How can an antibody grip a surface of helices and loops where acidic and basic side chains crowd around a few hydrophobic ones? Every charged or polar group buried there gives up water and needs a suitable partner in return. The target is RuvA, a subunit of the Holliday junction branch migration complex, from an unclassified Rickettsiales bacterium, and the binder is an antibody Fv.

Target sequence: MIVKLNGSLDFINDDSIHIEVNGVVYRVFISTKDFKNLSKVGEAIEINIHEILREDARYLFGFLSLDEKLIFEDLIKVQGVGGKMALNIIGSLDVDEIVRTVRENNTINFTKISGIGNKVSQRLINELKDKIDKGLYNIQEDNLGSKSESSIYNDLSSCLVNLGYQLKICEEVSRRVLNQNKDIRLEESIPIALKIIKTYQTKV

Starting Fv: VH: QVQLVQSGAEVKKPGASVKVSCKASGYTFTKYTIHWVRQAPGQGLEWMGEIKPKNGKTNYNEKFKSRVTMTRDTSTSTVYMELSSLRSEDTAVYYCARERRNNYLGLWGQGTTVTVSS VL: DIQMTQSPSSLSASVGDRVTITCRASQGVRNLLAWYQQKPGKAPKLLIYSALFDATGVPSRFSGSGSGTDFTFTISSLQPEDIATYYCQQSFSDPYTFGQGTKLEIK

Computed backbone of the complex, before any changes:
Amino acid sequence: MIVKLNGSLDFINDDSIHIEVNGVVYRVFISTKDFKNLSKVGEAIEINIHEILREDARYLFGFLSLDEKLIFEDLIKVQGVGGKMALNIIGSLDVDEIVRTVRENNTINFTKISGIGNKVSQRLINELKDKIDKGLYNIQEDNLGSKSESSIYNDLSSCLVNLGYQLKICEEVSRRVLNQNKDIRLEESIPIALKIIKTYQTKV
Amino acid sequence: QVQLVQSGAEVKKPGASVKVSCKASGYTFTKYTIHWVRQAPGQGLEWMGEIKPKNGKTNYNEKFKSRVTMTRDTSTSTVYMELSSLRSEDTAVYYCARERRNNYLGLWGQGTTVTVSS
Amino acid sequence: DIQMTQSPSSLSASVGDRVTITCRASQGVRNLLAWYQQKPGKAPKLLIYSALFDATGVPSRFSGSGSGTDFTFTISSLQPEDIATYYCQQSFSDPYTFGQGTKLEIK
């Protein structure tokens, strides 16, 4: 499972970029707003990845910030929301606008996005409301994204997986810990994450 | 309250410099890029450049690059725009604005009038 | 530099009229287009972002449409307080250029 690419920007297309990593070139789909924040062709690029495996292809969706990746992952869990549609949502509305749209039950705001009808819009609101109420989207966003925050997220998630917890739970707990504890070091985050992850396991 | 408050009006002679301040309050200063936009009397809006308060990185419109300097002071949550070698055509209202929604300018200062006259 | 051309440069309309202003980019800007309202002596106010979406607190009579190079801003039923100059701005490529503005007056 690919979770990050660290390489060089090889080519820019209409809806995707090409990233070269040690002679291998990956096609990565990105949001409209991330295009303006790209490095120049030939320069180094670090990008967060969500991989979707299909029978006939591997799709890589890329995010310059961890906040974008985290909301994308929740969006695609909604019935009728695929990777392209989720990128369109993120390219049109940032995280705090998505939060506001859900809190205000503003179905019309989502339907402005191509391919989103009333039913999908209502499902988006219903299914995101719980995540928003739990405070899972309160990560402070910088327009450049923090490399150390992204690195700690990946390392913490890996630590929890290595301890035998389910990947989905590990990722959710890691996101929650980093949202609630600014500037935390990895070694400080592990005890906090272990306390939280036990509440998930208790429910099972 | 979330706001940007700019320094007062300035009258300058040609060839001088002006430094306009923009003080941010009510939000995390280092989180959002600050842009500078000017408007000559009776004219449209002109983007001058931007500064990232977190690291001080700037991006200037090439039209002004040789004469403009943008700085910030994180201890006072203030950005500054300095324009040197002033000309009469630099007479304008200068606005600071906070980036919102990927360079959309959702929060604006009140504007600072700079008059350049002999 | 990407030039943004607004049309018309000025217009007069009656209260209750539907008002349409267009903005054309010299090259594609995707959906990275905003609309601002500016009243005399005031700072601009963001009305529409990402070509389509109303900013916080903006009345529903204001709307935007379009993508790529051709964009439209609409006031569905003109109100007296809508007297202003309206600007589009692209945020796709620096310098982030504005249109020349459209001055809107009430008949």

The structures and binding effects described here are a model's predictions, presumably sensible but not measured. The prefixes H: and L: mark the binder's heavy and light chains, and residues without a prefix belong to the target. Numbering is sequential along each chain. Each mutant is compared with the parent sequence, meaning the best design so far.

In CDR-L1, L:Leu32 rests against Thr32. What does L:L32P do?

Result: The mutant underperforms in silico. It has no reliable predicted pose, so its contacts are unknown. Proline restricts the backbone and lacks an amide hydrogen, which may distort the loop.

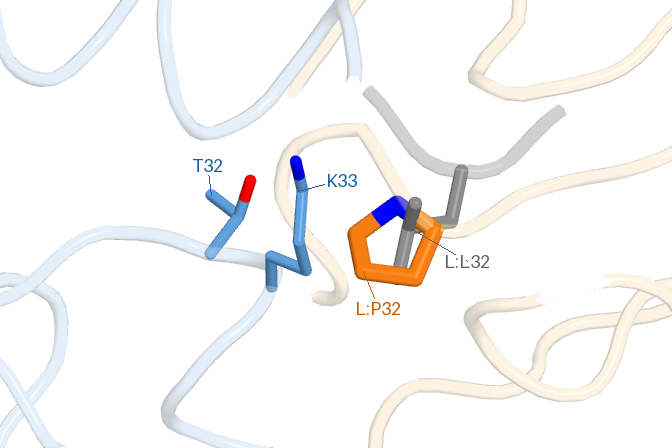
L:L32P near Thr32 and Lys33, with the old side chain in gray, the new one in orange and target residues in blue. Each close-up shows one of several predicted models, with close polar atoms joined by dashes; the discussion ignores those that don't recur across predictions.

L:Arg30, in the same loop, hydrogen-bonds to the Asp14 backbone and packs against Asp14, Thr32 and Phe35. How does L:R30K compare?

Result: The two are about level, and the parent sequence stays. In a shifted pose, lysine keeps the backbone bond and the Thr32 contact, while H:Glu99 gains a salt bridge to Lys36 and H:Asn102 meets Asp94. These gains may offset the lost packing.

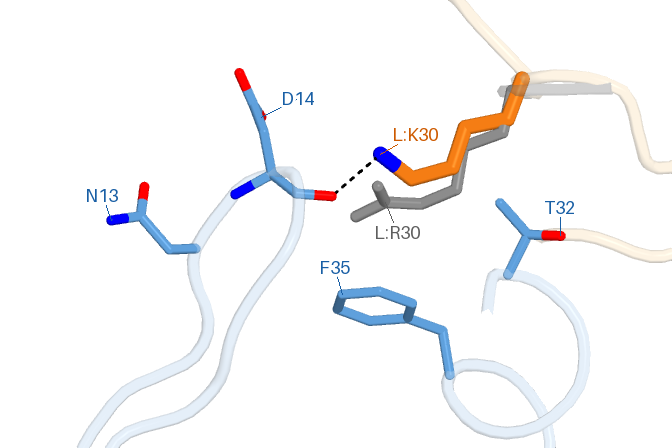
L:R30K with Asn13, Asp14, Thr32 and Phe35.

The ring of L:Phe53, in CDR-L2, lies against Ser92, Leu93, Asn109, Lys112 and Ile113. What follows from L:F53L?

Result: Leucine underperforms in silico, and the model cannot place the mutant with confidence. A smaller, branched side chain probably covers this broad patch less well than a flat ring.

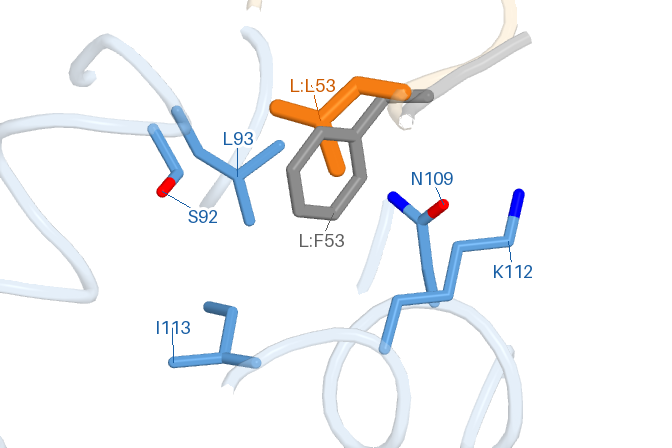
L:F53L overlaid on the earlier pose, with Ser92, Leu93, Asn109, Lys112 and Ile113.

H:Asn102, in CDR-H3, only grazes Lys33 and Lys36. How does H:N102T fare?

Result: It outperforms the parent sequence in silico and takes its place. Threonine packs against Asp94 and hydrogen-bonds to it. The compact, branched side chain seems to sit better here, though the bond itself need not be the cause.

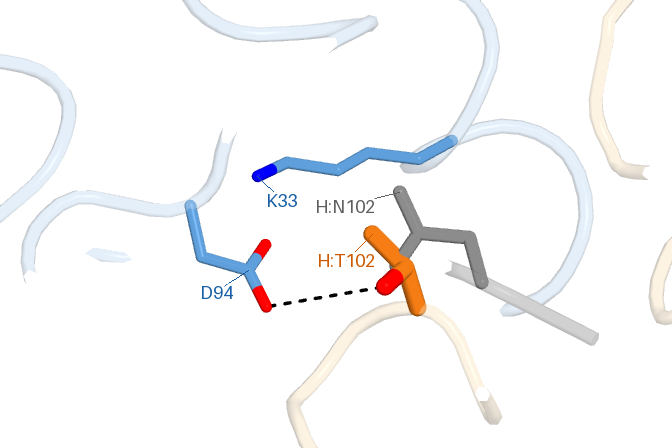
H:N102T with Lys33 and Asp94.

At the base of CDR-H3, H:Arg98 forms a salt bridge with Asp142. What happens with H:R98H?

Result: Little changes overall, and arginine is retained. Histidine has no lasting target contact, H:Asn103 lets go of Lys36, and L:Leu52 stops packing on Lys112. The salt bridge may be worth little, as is common for exposed ion pairs.

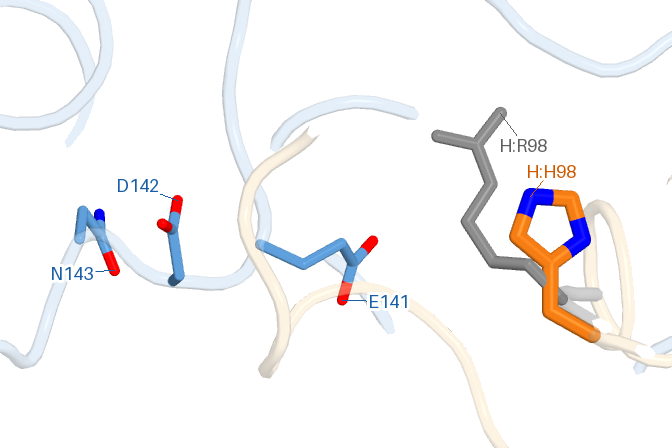
H:R98H with Glu141, Asp142 and Asn143.

L:Arg30 still bonds to the Asp14 backbone and touches Thr32 and Phe35. What is the effect of L:R30N?

Result: This mutant underperforms badly in silico and yields no dependable pose. Asparagine may be too short to reach that backbone as arginine and lysine do, while offering little packing surface in exchange.

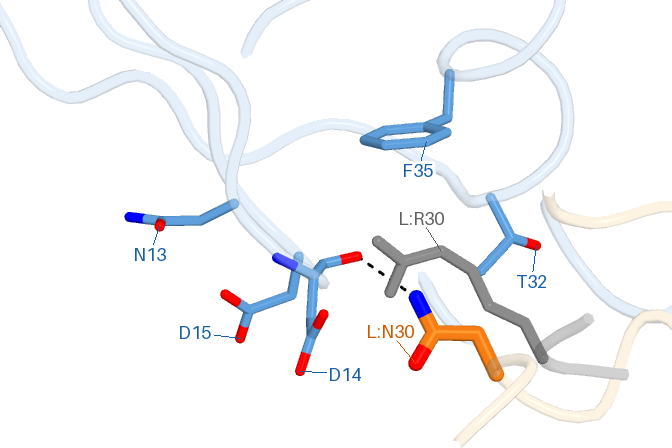
L:R30N with Asn13, Asp14, Asp15, Thr32 and Phe35.

The framework residue L:Tyr49 leans on Leu93 and Glu97. Where does L:Y49H leave the design?

Result: Histidine outperforms tyrosine in silico and is carried forward. It packs against Glu97 and hydrogen-bonds to it, so a smaller polar ring plausibly suits this carboxylate. The pose also shifts, costing the bonds from H:Asn103 to Lys36 and from L:Asn31 to Ser92, along with L:Leu32's packing on Lys33.

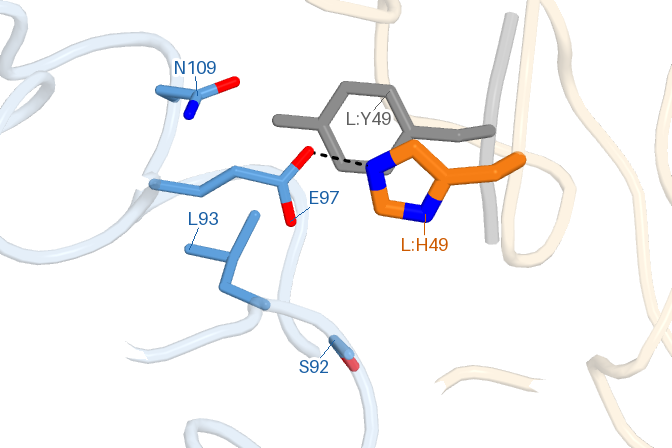
L:Y49H with Ser92, Leu93, Glu97 and Asn109.

In CDR-L2, L:Leu52 hydrogen-bonds to Lys112 through its own backbone. What does L:L52D bring?

Result: The mutant underperforms by a wide margin in silico, with no trustworthy pose. An acid beside a lysine looks attractive, but the carboxylate may lose water without pairing well, or may disturb the loop that carries L:Phe53.

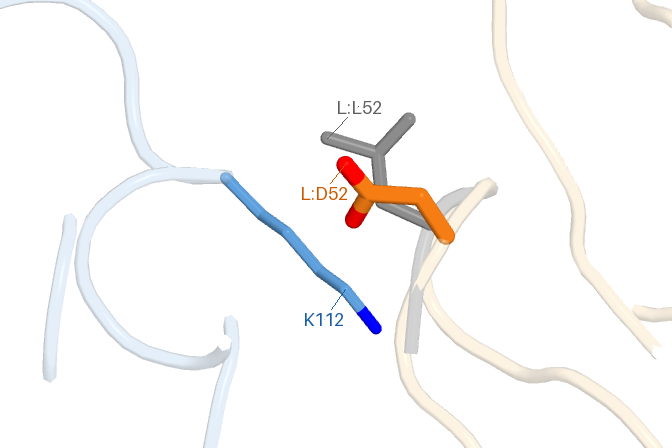
L:L52D overlaid on the earlier pose, with Lys112.

H:Tyr104, in CDR-H3, hydrogen-bonds to Asp94. How does the design respond to H:Y104H?

Result: The mutant outperforms in silico and becomes the parent sequence. Histidine itself holds no steady contact, but H:Lys52 gains a hydrogen bond to Asn37 and H:Asn103 packs against Lys33. The benefit may be indirect, with a smaller ring letting the loop settle differently.

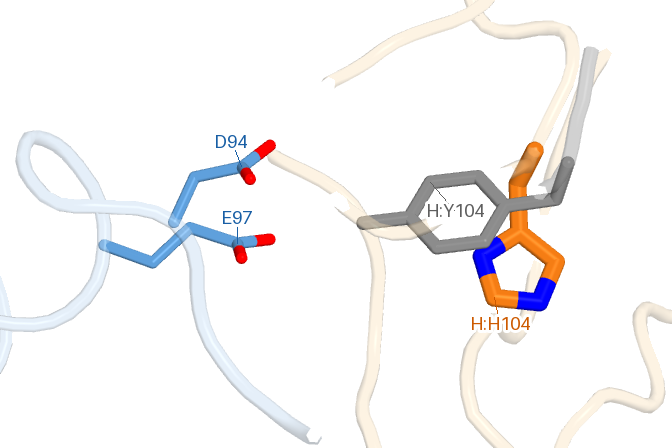
H:Y104H with Asp94 and Glu97.

L:Leu52 now both packs against Lys112 and makes its backbone bond to it. What comes of L:L52A?

Result: Alanine roughly ties with leucine, which stays. The backbone bond survives, although the packing goes, as do the links from H:Lys52 to Asn37 and from H:Glu99 to Lys36. The leucine side chain appears to contribute little, so aspartate probably did harm through what it introduced.

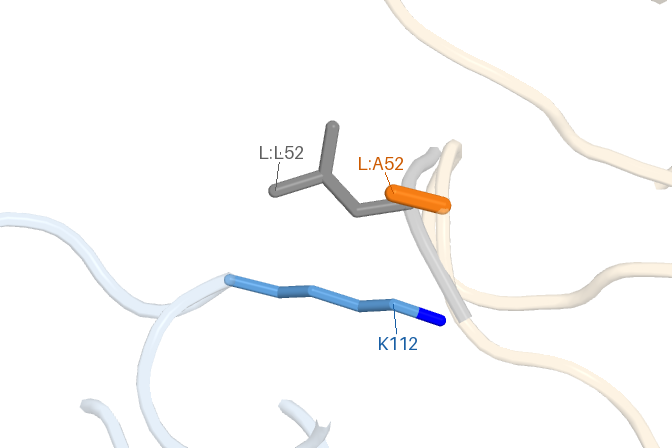
L:L52A with Lys112.

H:Tyr32, in CDR-H1, packs against Glu141 and bonds to its backbone, while L:Phe92, in CDR-L3, has no consistent partner. How does H:Y32S + L:F92L perform?

Result: The pair outperforms the parent sequence in silico, and both mutations are kept. H:Ser32 merely brushes Asp142, whereas L:Leu92 packs against Phe35 and forms a main-chain hydrogen bond with Asn37. H:Arg101 gains bonds to Asp94 and to the backbones of Ile90 and Leu93. Some contacts disappear, including H:Asn103 with Lys33 and L:Arg30 with Thr32. The new hydrophobic contact is a plausible benefit, but neither mutation can be credited alone.

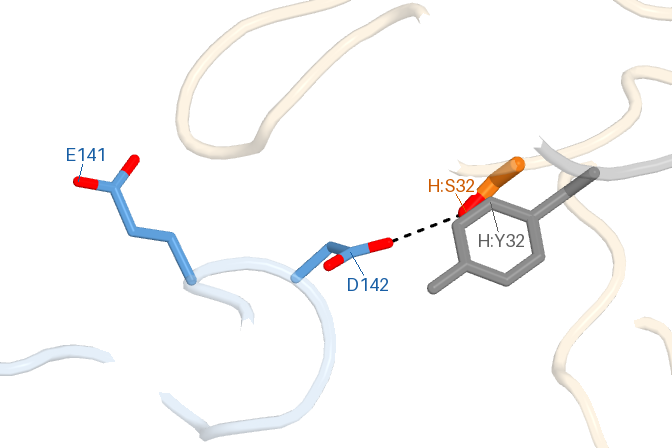
H:Y32S, from H:Y32S + L:F92L, with Glu141 and Asp142.

H:Arg101, in CDR-H3, now forms salt bridges with Glu68 and Asp94 and bonds to the Ile90 and Leu93 backbones, while lying close to the like charge of Lys33. L:Arg30 bonds to the Asn13 and Asp14 backbones and touches Phe35. What does H:R101D + L:R30Y do?

Result: In silico, the double mutant underperforms severely. The pose changes, leaving H:Asp101 near the like charge of Glu104 and L:Tyr30 against Ile108, and L:Leu92 loses Phe35. Reversing a charge among acidic partners is a likely cause, but the tyrosine's share cannot be separated out.

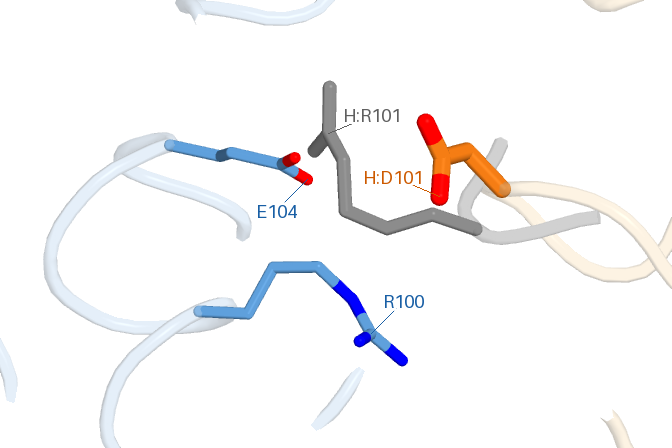
H:R101D, from H:R101D + L:R30Y, with the old binder overlaid on the new pose beside Arg100 and Glu104.

H:Thr102 packs against Leu93 and Asp94, bonding to Asp94 through both side chain and backbone. What happens when H:T102V swaps its hydroxyl for a methyl group?

Result: The prediction hardly moves, so threonine remains. Valine keeps the packing and the backbone bond and also touches Ser92, though H:Arg101 loses its backbone bond to Asp94. Shape therefore seems to matter more here than the hydroxyl.

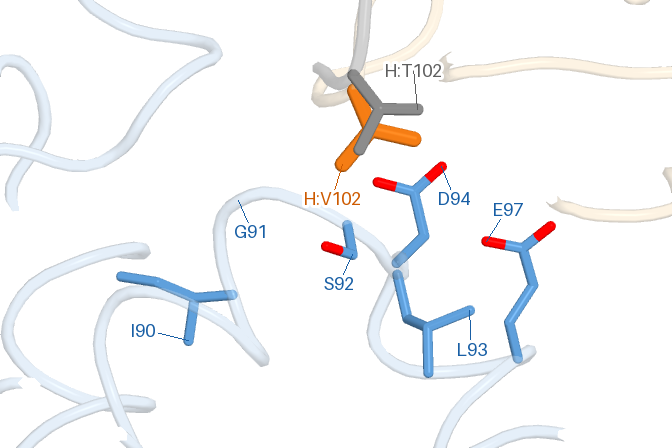
H:T102V with the old binder overlaid on the new pose, showing Ser92, Leu93, Asp94 and Glu97.

H:Gly26, in CDR-H1, has no regular target contact, and L:Phe53 covers Ser92, Leu93, Lys112 and Ile113. How does H:G26H + L:F53W compare?

Result: Together they underperform in silico. Tryptophan touches the same residues as phenylalanine, H:His26 reaches Leu144, and H:Arg100 gains a salt bridge to Asp142, while H:Arg101 loses the Ile90 backbone. These contacts do not clearly explain the decline. Either the bulkier ring or the loss of a flexible glycine could be responsible.

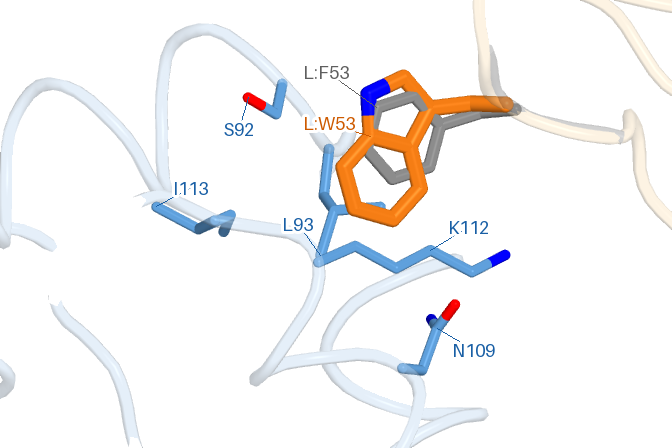
L:F53W, from H:G26H + L:F53W, with the old binder overlaid on the new pose beside Ser92, Leu93, Asn109, Lys112 and Ile113.

In the current parent sequence, L:Leu52 only skims Lys112. What is the outcome of L:L52E?

Result: Glutamate underperforms leucine in silico. It too just skims Lys112, forming no salt bridge. Hydrogen bonds are lost from H:Arg101 to Leu93, L:Asn31 to Thr32 and L:Asp94 to Asn37, although CDR-L1 gains packing on Thr32. Given the aspartate and alanine mutants, negative charge looks like the liability at this position.

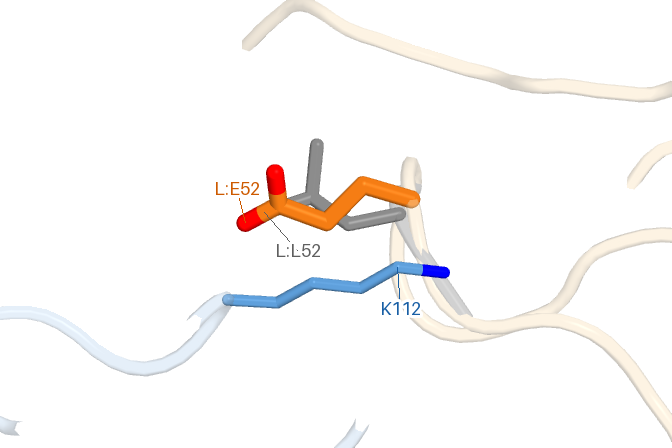
L:L52E with the old binder overlaid on the new pose, showing Lys112.

H:Arg100, in CDR-H3, packs against Asp94 and forms salt bridges with Asp94 and Asp96. What does H:R100K change?

Result: The mutant performs much like the parent sequence and is not adopted. Lysine still packs against Asp94 and now pairs with Asp96 and Asp142. With several carboxylates within reach, either long, positive side chain can apparently find partners.

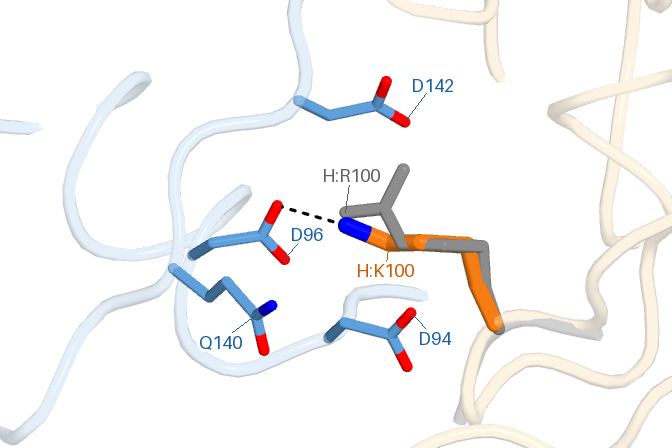
H:R100K with the old binder overlaid on the new pose, showing Asp94, Asp96, Gln140 and Asp142.

L:Arg30 continues to bond to the Asn13 and Asp14 backbones and to pack against Phe35. How does L:R30H fare?

Result: It outperforms in silico and replaces the parent sequence. Histidine gives up those contacts and packs against Thr32 in a shifted pose. H:Lys52 bonds to Asn37, though it nears the like charge of Lys36. H:Arg101 trades its Ile90 bond for a backbone bond to Lys33 and escapes that lysine's charge, while H:Arg100 loses its salt bridge to Asp94. A small ring may allow a seating that asparagine could not support, so neither length nor a full positive charge seems essential.

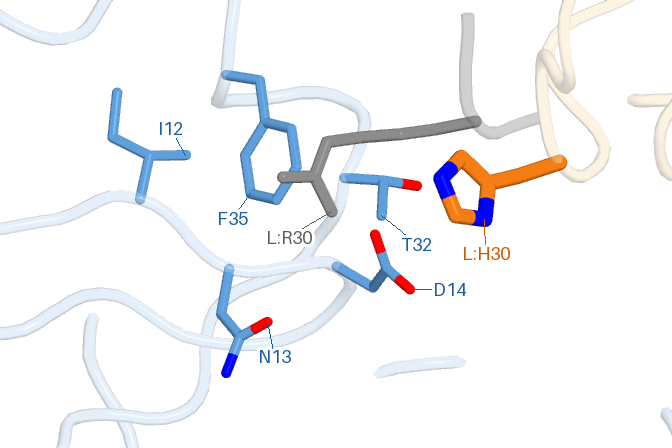
L:R30H with Ile12, Asn13, Asp14, Thr32 and Phe35.

This mutant is the best design overall. It carries H:Y32S + H:N102T + H:Y104H + L:R30H + L:Y49H + L:F92L, far outperforms the starting Fv in silico, and has a confidently predicted interface.

Final Fv: VH: QVQLVQSGAEVKKPGASVKVSCKASGYTFTKSTIHWVRQAPGQGLEWMGEIKPKNGKTNYNEKFKSRVTMTRDTSTSTVYMELSSLRSEDTAVYYCARERRTNHLGLWGQGTTVTVSS VL: DIQMTQSPSSLSASVGDRVTITCRASQGVHNLLAWYQQKPGKAPKLLIHSALFDATGVPSRFSGSGSGTDFTFTISSLQPEDIATYYCQQSLSDPYTFGQGTKLEIK

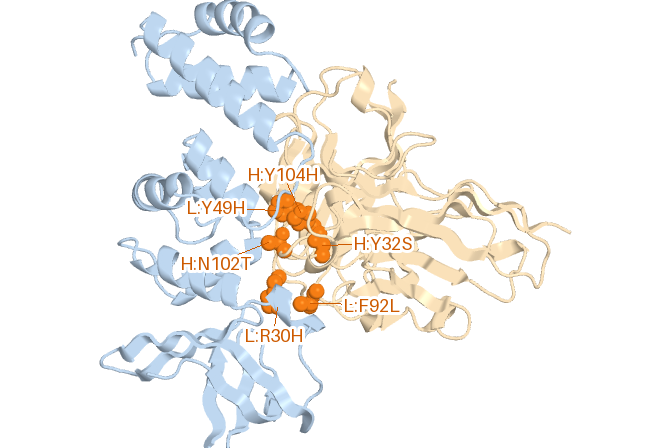
The final complex, with the target in pale blue, the binder in pale orange and side chains that differ from the start as orange spheres.

What, then, does this target want from a binder? The predictions favor a positively charged CDR-H3 facing its acidic residues. In the final model, H:Arg100 pairs with Asp96 and Asp142, and lysine serves about as well at that position. H:Arg101 pairs with Asp67, while H:Arg98's bridge to Asp142 appears dispensable. A compact, branched threonine or valine suits H:102, against Ser92, Leu93 and Asp94. Histidine is preferred to tyrosine both at H:104, where it ends up bonded to Asp94, and at L:49, beside Glu97.

The patch around Leu93 and Ile113 is best covered, among the side chains tried, by phenylalanine at L:53. On the neighboring helix, L:His30 and L:Leu32 meet Thr32, L:Leu92 meets Phe35, and Lys36 is held by H:Glu50, H:Glu99 and L:Tyr96. At L:52, a neutral leucine or alanine is enough, with the backbone bonding to Lys112.

The predictions disfavor acids at L:52, proline at L:32, asparagine at L:30 and leucine at L:53. Aspartate at H:101, tyrosine at L:30, histidine at H:26 and tryptophan at L:53 are also suspect, though each was tried only as part of a pair.